The target is a transposable element protein from Penicillium, possibly a single domain of it.

Target sequence: MKLILSHHHHTSITMPSTQLTQVPQSVLDLSGDLEELVYTKAAIGIYDRTMLAIVNPTTTPMELNLHHGSWLQAKSKVASLHRSIVADFNRLPRQMKRTFVRANRLTLSEHGFRPSADNLEITRPGSRRAIALL

Starting minibinder sequence: MSKEEVREELKEIFEEAKERISRRAERRIEELEELKREVRKEGDDEEYEFLDQLVIYIIERVDRRIDRLDELFEKIMR

Predicted complex (target, then binder):
């Protein structure tokens, strides 16, 4: 199934990739990492639920090991993405930091990132600072 | 539980995940469109153009994610 949003078909034109890169690559990389985090967490949830559905008399030890390995890789990737997102955010120009927080507020909040009041810092999930703000 | 029953339960899980991703993407794009209107009122044409291109980028990334979930389903069911 492919997501097609009706109100964006008329404003979305097929553009050569060179025209679409007016946004600094660092912002696209950071936005892509945030979208990758969303996917990776969804995959973890799927691995959690499918472990219960997969376990049956015909499931081989290799199938279970591959599933568990994929789960472990996804968990490790989440931790790496948390760090990469904060590090890449810190390297953004000041004006872009504010714009990035405004553009990604829902996703940041739902995944446990907390922007500072001036939108010049974000804290990753599970940090001492993020826990204190709860 | 038969293999066919497992496949059907996994299919439901994947369809729920894809629906959740789609609904979330739609909400995010609506929020970005509201932000574009606010930025237009502020007179910041550079930020407006950035947000417009970001919406296109997000749509493409979400479609890719849905394709990746379909691929994952088939990989697990092999």
């Amino acid at each position: 199934m492919k997501l097609i949003l009706s109100h964006h078909h008329h404003t979305s034109i097929t553009m050569p990739s060179t025209q679409l890169t007016q946004v600094p690559q660092s912002v696209l990389d950071l936005s892509g990492d945030l979208e990758e985090l969303v996917y990776t967490k969804a995959a973890i949830g799927i691995y959690d639920r499918t472990m219960l559905a997969i376990v049956n008399p015909t499931t081989t030890p290799m199938e279970l090991n591959l599933h568990h390995g994929s789960w472990l890789q996804a968990k490790s990737k989440v931790a790496s993405l948390h760090r990469s997102i904060v590090a890449d955010f810190n390297r953004l120009p000041r004006q872009m930091k504010r714009t990035f927080v405004r553009a990604n507020r829902l996703t940041l909040s739902e995944h446990g990132f907390r922007p500072s009041a001036d939108n010049l810092e974000i804290t990753r999930p599970g940090s001492r600072r993020a826990i204190a703000l709860l | 539980m038969s293999k066919e029953e497992v496949r059907e339960e996994l299919k439901e899980i994947f369809e729920e995940a894809k629906e959740r991703i789609s609904r979330r993407a739609e909400r995010r794009i609506e929020e970005l469109e509201e932000l574009k209107r606010e930025v237009r009122k502020e007179g910041d044409d550079e930020e407006y153009e950035f947000l417009d291109q970001l919406v296109i980028y997000i749509i493409e990334r979400v479609d890719r994610r849905i394709d990746r979930l379909d691929e994952l389903f088939e990989k697990i069911m092999r």

All structures and binding effects here come from computation, not from measurement.

## Candidate 1: Q53N

Q53, in the binder's second helix, rests against the target's L20 and V23. What does shortening it with Q53N do?

Prediction: The candidate scores about level with the starting design, which remains the current lead. N53 reaches only V23, and the binder's F50 loses its own contact with that residue. These contacts appear to count for little.

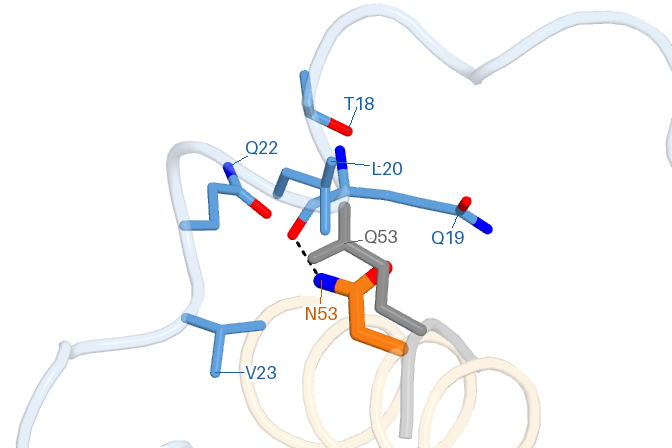
Q53N beside target T18, Q19, L20, Q22 and V23, with the old side chain in gray, the new one in orange and target residues in blue. Here and below, any dashes link polar atoms that lie close in one sampled model; the text counts only contacts that most of the models share.

## Candidate 2: I76A

Near the binder's C-terminus, I76 only grazes the target's Y47 and I54. How does I76A fare?

Prediction: It is expected to be a weaker binder and is dropped. No reliable bound arrangement emerges, so its contacts cannot be read. The faint original contacts do not explain the loss, though alanine may be too small to support this end of the helix.

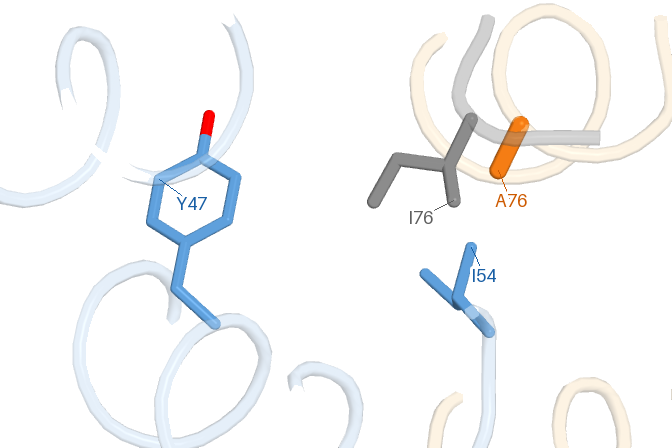
I76A with target Y47 and I54.

## Candidate 3: L54F

The binder's L54, in the second helix, lies just within reach of target S31 and A103. What follows from L54F?

Prediction: The swap is predicted to strengthen binding greatly, and this becomes the current lead. F54 settles against target A103 and N104, while binder Q53 leaves V23. The larger, flat ring probably fills space that leucine left open, burying more surface.

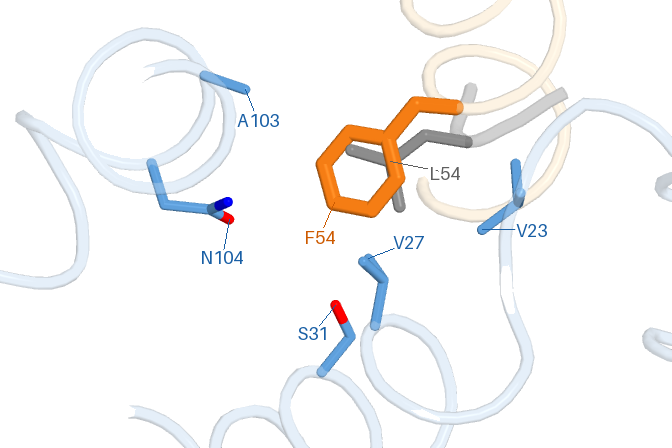
L54F among target V23, V27, S31, A103 and N104.

## Candidate 4: R65H+I76T

Binder R65 forms a salt bridge with target E35 and lies against V38 and Y39, while binder I76 brushes target I46 and Y47. What is the effect of R65H+I76T?

Prediction: The pair scores above the current lead and replaces it, so both swaps join L54F. H65 hydrogen-bonds to the side chain and backbone of target E35 and sits against E35 and Y39. T76 makes no lasting contact. Elsewhere, binder A17 and R28 gain packing against target I46 and T107, respectively, while binder Q53 and Y57 lose some. A compact ring that both packs and hydrogen-bonds may suit this spot, but neither swap can be credited alone.

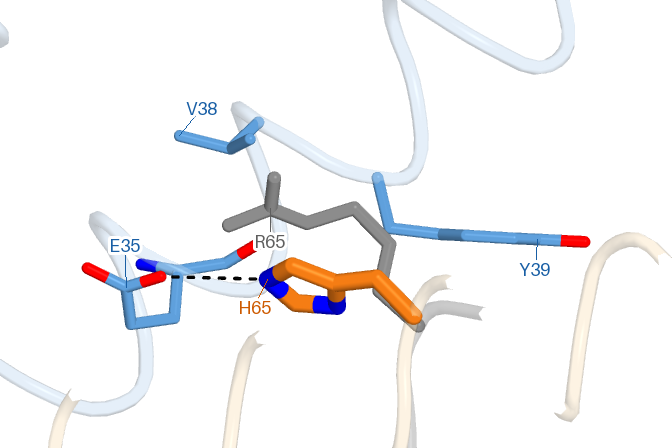
R65H with target E35, V38 and Y39.

## Candidate 5: R24E+Y57V

R24, in the binder's first helix, makes a salt bridge with target E110, and Y57, in the second, leans on target S31. How does R24E+Y57V compare?

Prediction: Together they are predicted to impair binding, and the current lead stays. E24 puts a negative charge near E110, while V57 still meets S31. Despite some new packing elsewhere, binder F54 loses target A103 and N104, and binder R28 loses its hydrogen bond to N104. Either swap could be behind this disruption.

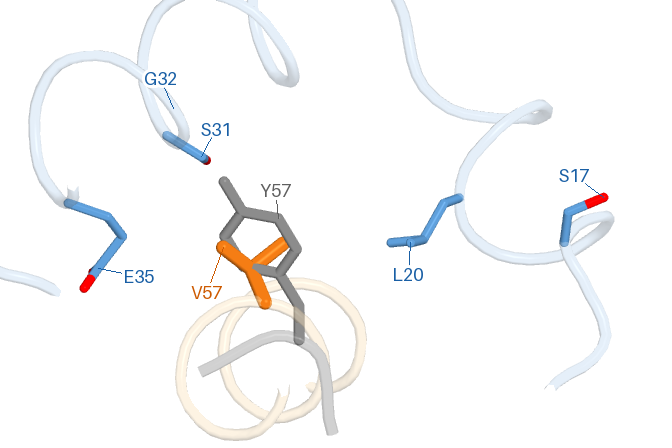
Y57V with target S17, L20, S31, G32 and E35.

## Candidate 6: Y57V

What happens with Y57V alone, replacing the binder ring that lies on target S31?

Prediction: This swap is computed to be unfavorable and is not kept. V57 only skims target L28, S31 and E35. Binder F54 picks up S31, but binder R28 no longer packs against target T107. Valine probably covers this surface less well than tyrosine, and it is also less suited to a helix.

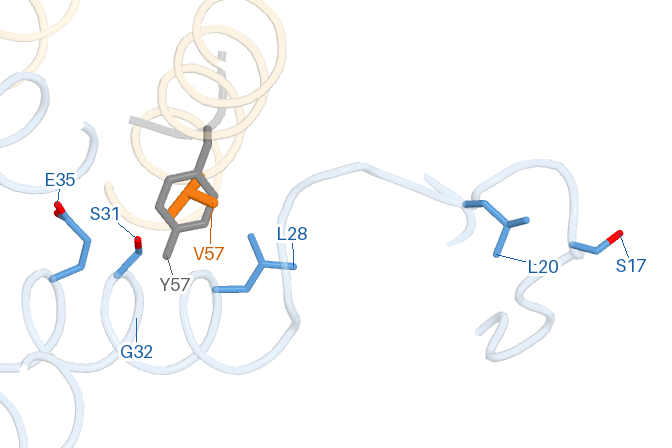
Y57V among target S17, L20, L28, S31, G32 and E35.

## Candidate 7: R61K+L72M

Along the binder's second helix, R61 rests on target E35 and L72 on target Y47. Where does R61K+L72M land?

Prediction: It scores about the same as the current lead, which is retained. K61 stays against E35, and M72 touches both I46 and Y47 of the target, while binder E31 slips off target L106. Both swaps preserve the character of the side chain, which may be why little changes.

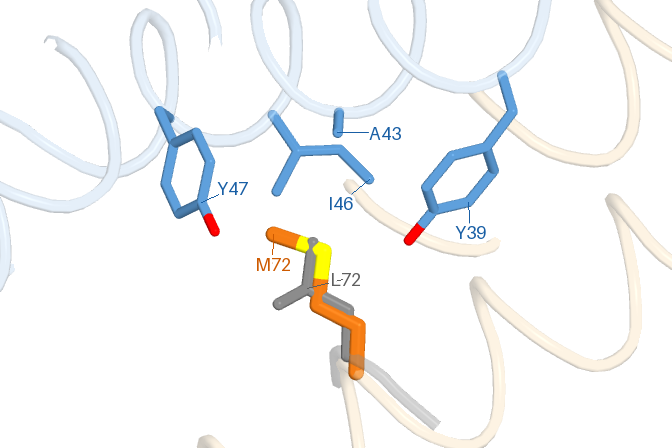
L72M beside target Y39, A43, I46 and Y47.

## Candidate 8: R28K

R28, in the binder's first helix, forms a salt bridge with target E35, hydrogen-bonds to N104 and T107, and packs against T107. What does R28K do?

Prediction: Binding is expected to be essentially unchanged, and R28 stays. K28 keeps the hydrogen bonds but gives up the salt bridge and the packing, while binder I58 comes to rest on E35. The hydrogen bonds may be the more important job here, and either basic residue can do it.

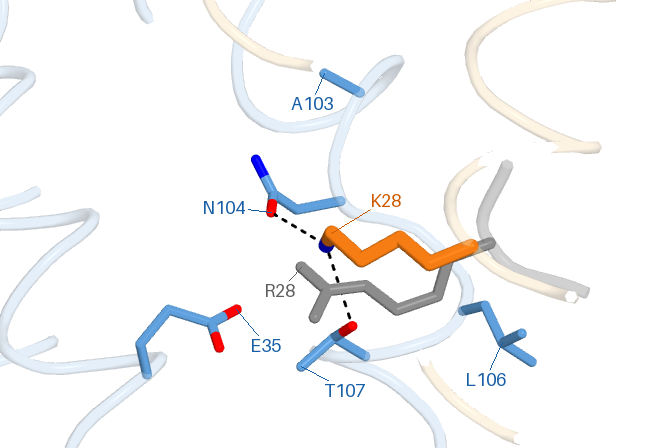
R28K with target E35, A103, N104, L106 and T107.

## Candidate 9: R61K

Binder R61 lies against target E35. How does R61K perform by itself?

Prediction: The swap is computed to be roughly neutral and is not carried forward. K61 holds the same contact, and binder E9 and I59 newly touch target A53 and H9, respectively. Either long, positive side chain seems to suit this acidic neighbor.

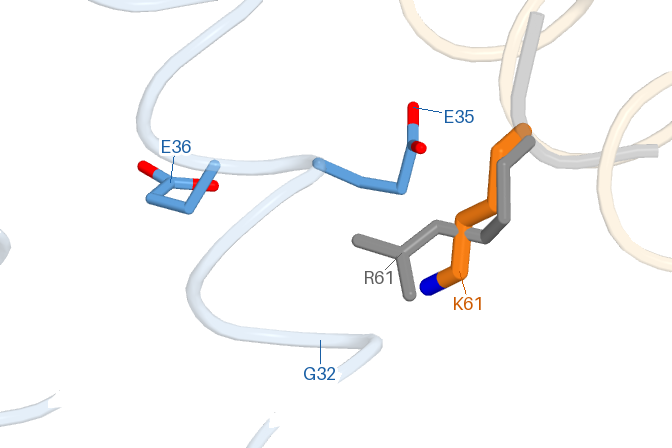
R61K near target G32, E35 and E36.

## Candidate 10: L72M

And what of L72M alone, where the binder's leucine meets the ring of target Y47?

Prediction: No real change in binding is expected, so L72 remains. The longer, flexible methionine reaches target I46 as well as Y47. Leucine probably already provides what this hydrophobic patch needs.

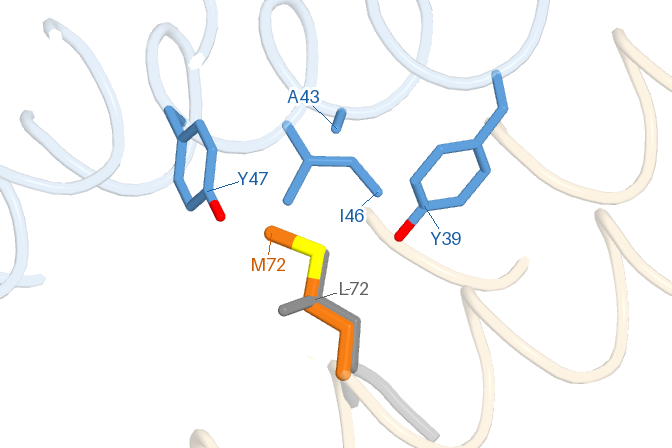
L72M with target Y39, A43, I46 and Y47.

## Candidate 11: L32F+R68Q

Binder L32, in the first helix, sits on target A103. Binder R68, in the second, forms a salt bridge with target E36 and lies against Y39, close to the like-charged K77. What comes of L32F+R68Q?

Prediction: This is expected to be a much weaker binder and is set aside. F32 still meets A103 and Q68 still meets Y39, but the salt bridge is gone. A few contacts appear elsewhere, yet binder F54 loses A103, R28 loses its packing on T107, and H65 loses its bond to the E35 backbone. The missing charge pair may be responsible, or F32 may crowd F54.

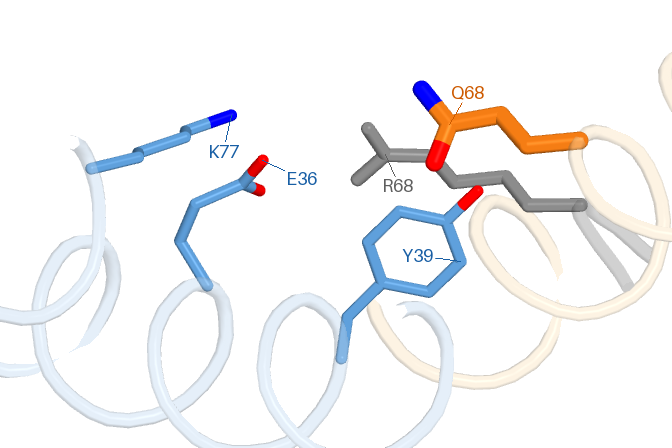
R68Q with target E36, Y39 and K77.

## Candidate 12: E49A

E49, in the binder's second helix, has only a glancing contact with target Q22. Does E49A make a difference?

Prediction: It scores on a par with the current lead and is not adopted. A49 has no consistent contact with the target, which suggests that the glutamate contributes little at this edge of the interface.

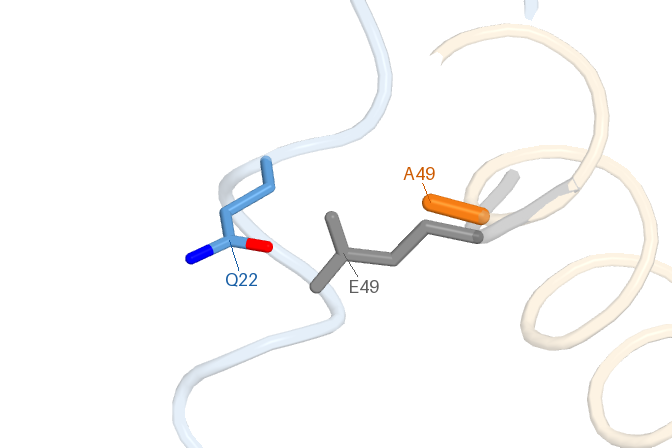
E49A near target Q22.

## Candidate 13: E49A+Y57V

With binder E49 grazing target Q22 and binder Y57 resting on S31, what does the combination E49A+Y57V give?

Prediction: The pair is predicted to weaken binding, leaving the current lead in place. A49 makes no stable contact and V57 touches S31, but the binder shifts on the target. Its Q53, F54 and R61 find new contacts, while its R28 and E31 lose target T107 and L106, respectively. The single swaps point to Y57V as the likely cause.

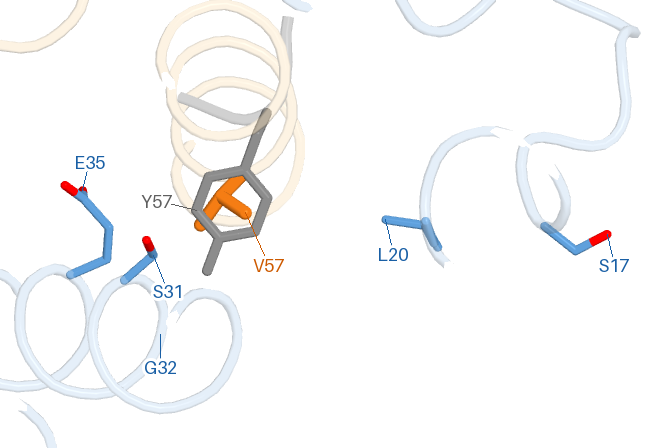
Y57V beside target S17, L20, S31, G32 and E35.

## Candidate 14: R24E+I59K

Binder R24 pairs with target E110, and binder I59 nestles against L5 and H8 near the target's N-terminus. What is the result of R24E+I59K?

Prediction: The candidate scores about even with the current lead and does not replace it. E24 lies near the like-charged E110 but hydrogen-bonds to target H111. K59 has no persistent contact, and binder I13 gains target I46. The new contacts may offset the losses, and the result suggests that Y57V was the main problem in candidate 5.

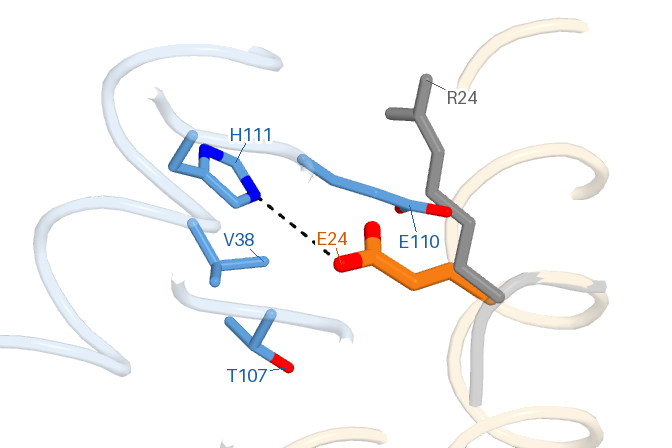
R24E with target V38, T107, E110 and H111.

## Candidate 15: M77V

M77, the binder's next-to-last residue, makes no regular contact with the target. What does M77V change?

Prediction: Its effect is computed to be negligible, and M77 is kept. V77 also stays clear of the target, which probably explains the result, although binder E31 loses its contact with target L106.

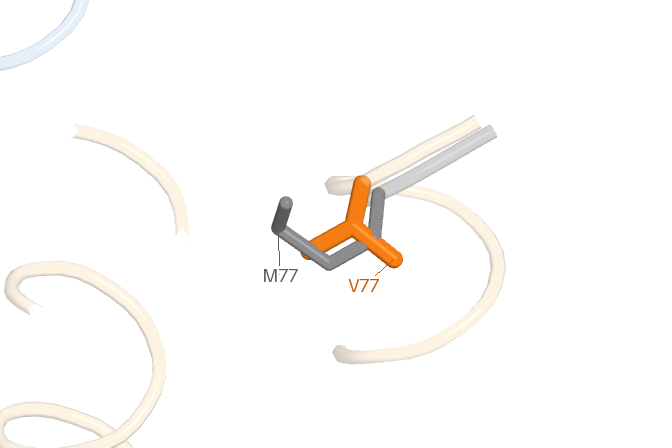
M77V, with no target residue close enough to be drawn.

## Candidate 16: R68Q+L72I

Binder R68 bridges to target E36 and rests on Y39 near K77, and one helical turn away binder L72 meets target Y47. How does R68Q+L72I fare?

Prediction: It scores far below the current lead and is dropped. Q68 keeps Y39 but loses the salt bridge, and I72 only brushes Y39 and Y47. Despite some packing gained elsewhere, binder E38 loses its salt bridge to target R102, H65 its bond to the E35 backbone, and R28 its packing on T107. Both candidates with R68Q fall sharply, which implicates the lost link to E36, but the swap is never tested alone.

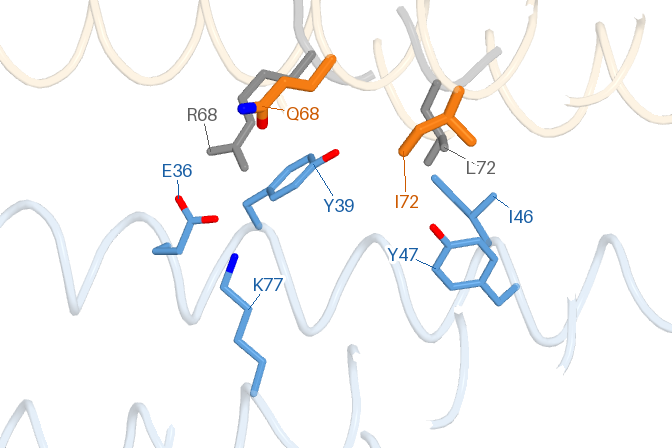
R68Q+L72I with target E36, Y39, I46, Y47 and K77.

## The final design

The best design overall is candidate 4, carrying L54F+R65H+I76T. It is expected to be a much stronger binder than the starting design, and its interface is modelled with confidence.

Final sequence: MSKEEVREELKEIFEEAKERISRRAERRIEELEELKREVRKEGDDEEYEFLDQFVIYIIERVDRHIDRLDELFEKTMR

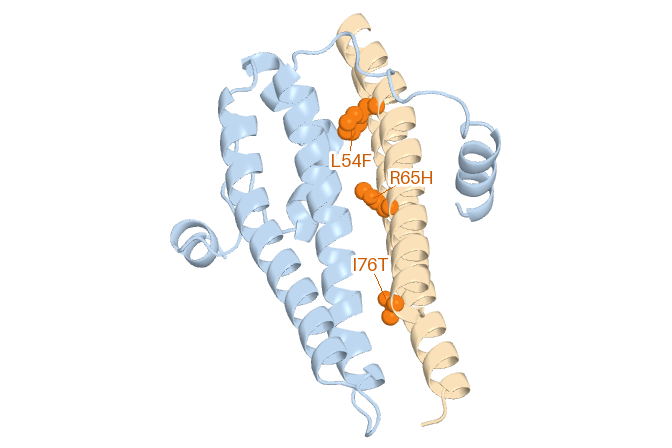
The whole final complex, with the target in pale blue, the binder in pale orange and the side chains that differ from the start as orange spheres.

## What the target wants

The predictions favor aromatic bulk in the middle of the binder's second helix. F54, against target L20, A103 and N104, is the clearest gain, and tyrosine is preferred to valine at binder position 57, over target S31.

Around the target's acidic E35 and E36, they favor hydrogen-bond donors and positive charge: arginine or lysine at binder positions 28 and 61, and probably arginine at 68. H65 also fits here, though its gain cannot be separated from I76T. At binder position 72, leucine and methionine serve equally against target Y47.

Other parts of the modelled interface are never swapped, so their importance is untested. Binder F50 lies among target L20, V23, V27, M96 and T99, and binder L10, I13, F14 and A17 cover the target's I46 to T50 stretch. Binder E38, E42 and E47 surround target R102.

Binder positions 49, 53 and 77 tolerate the swaps tried, as do 24 and 59 when changed together. The predictions argue against Y57V, against I76A in the starting design, and against R68Q paired with either L32F or L72I.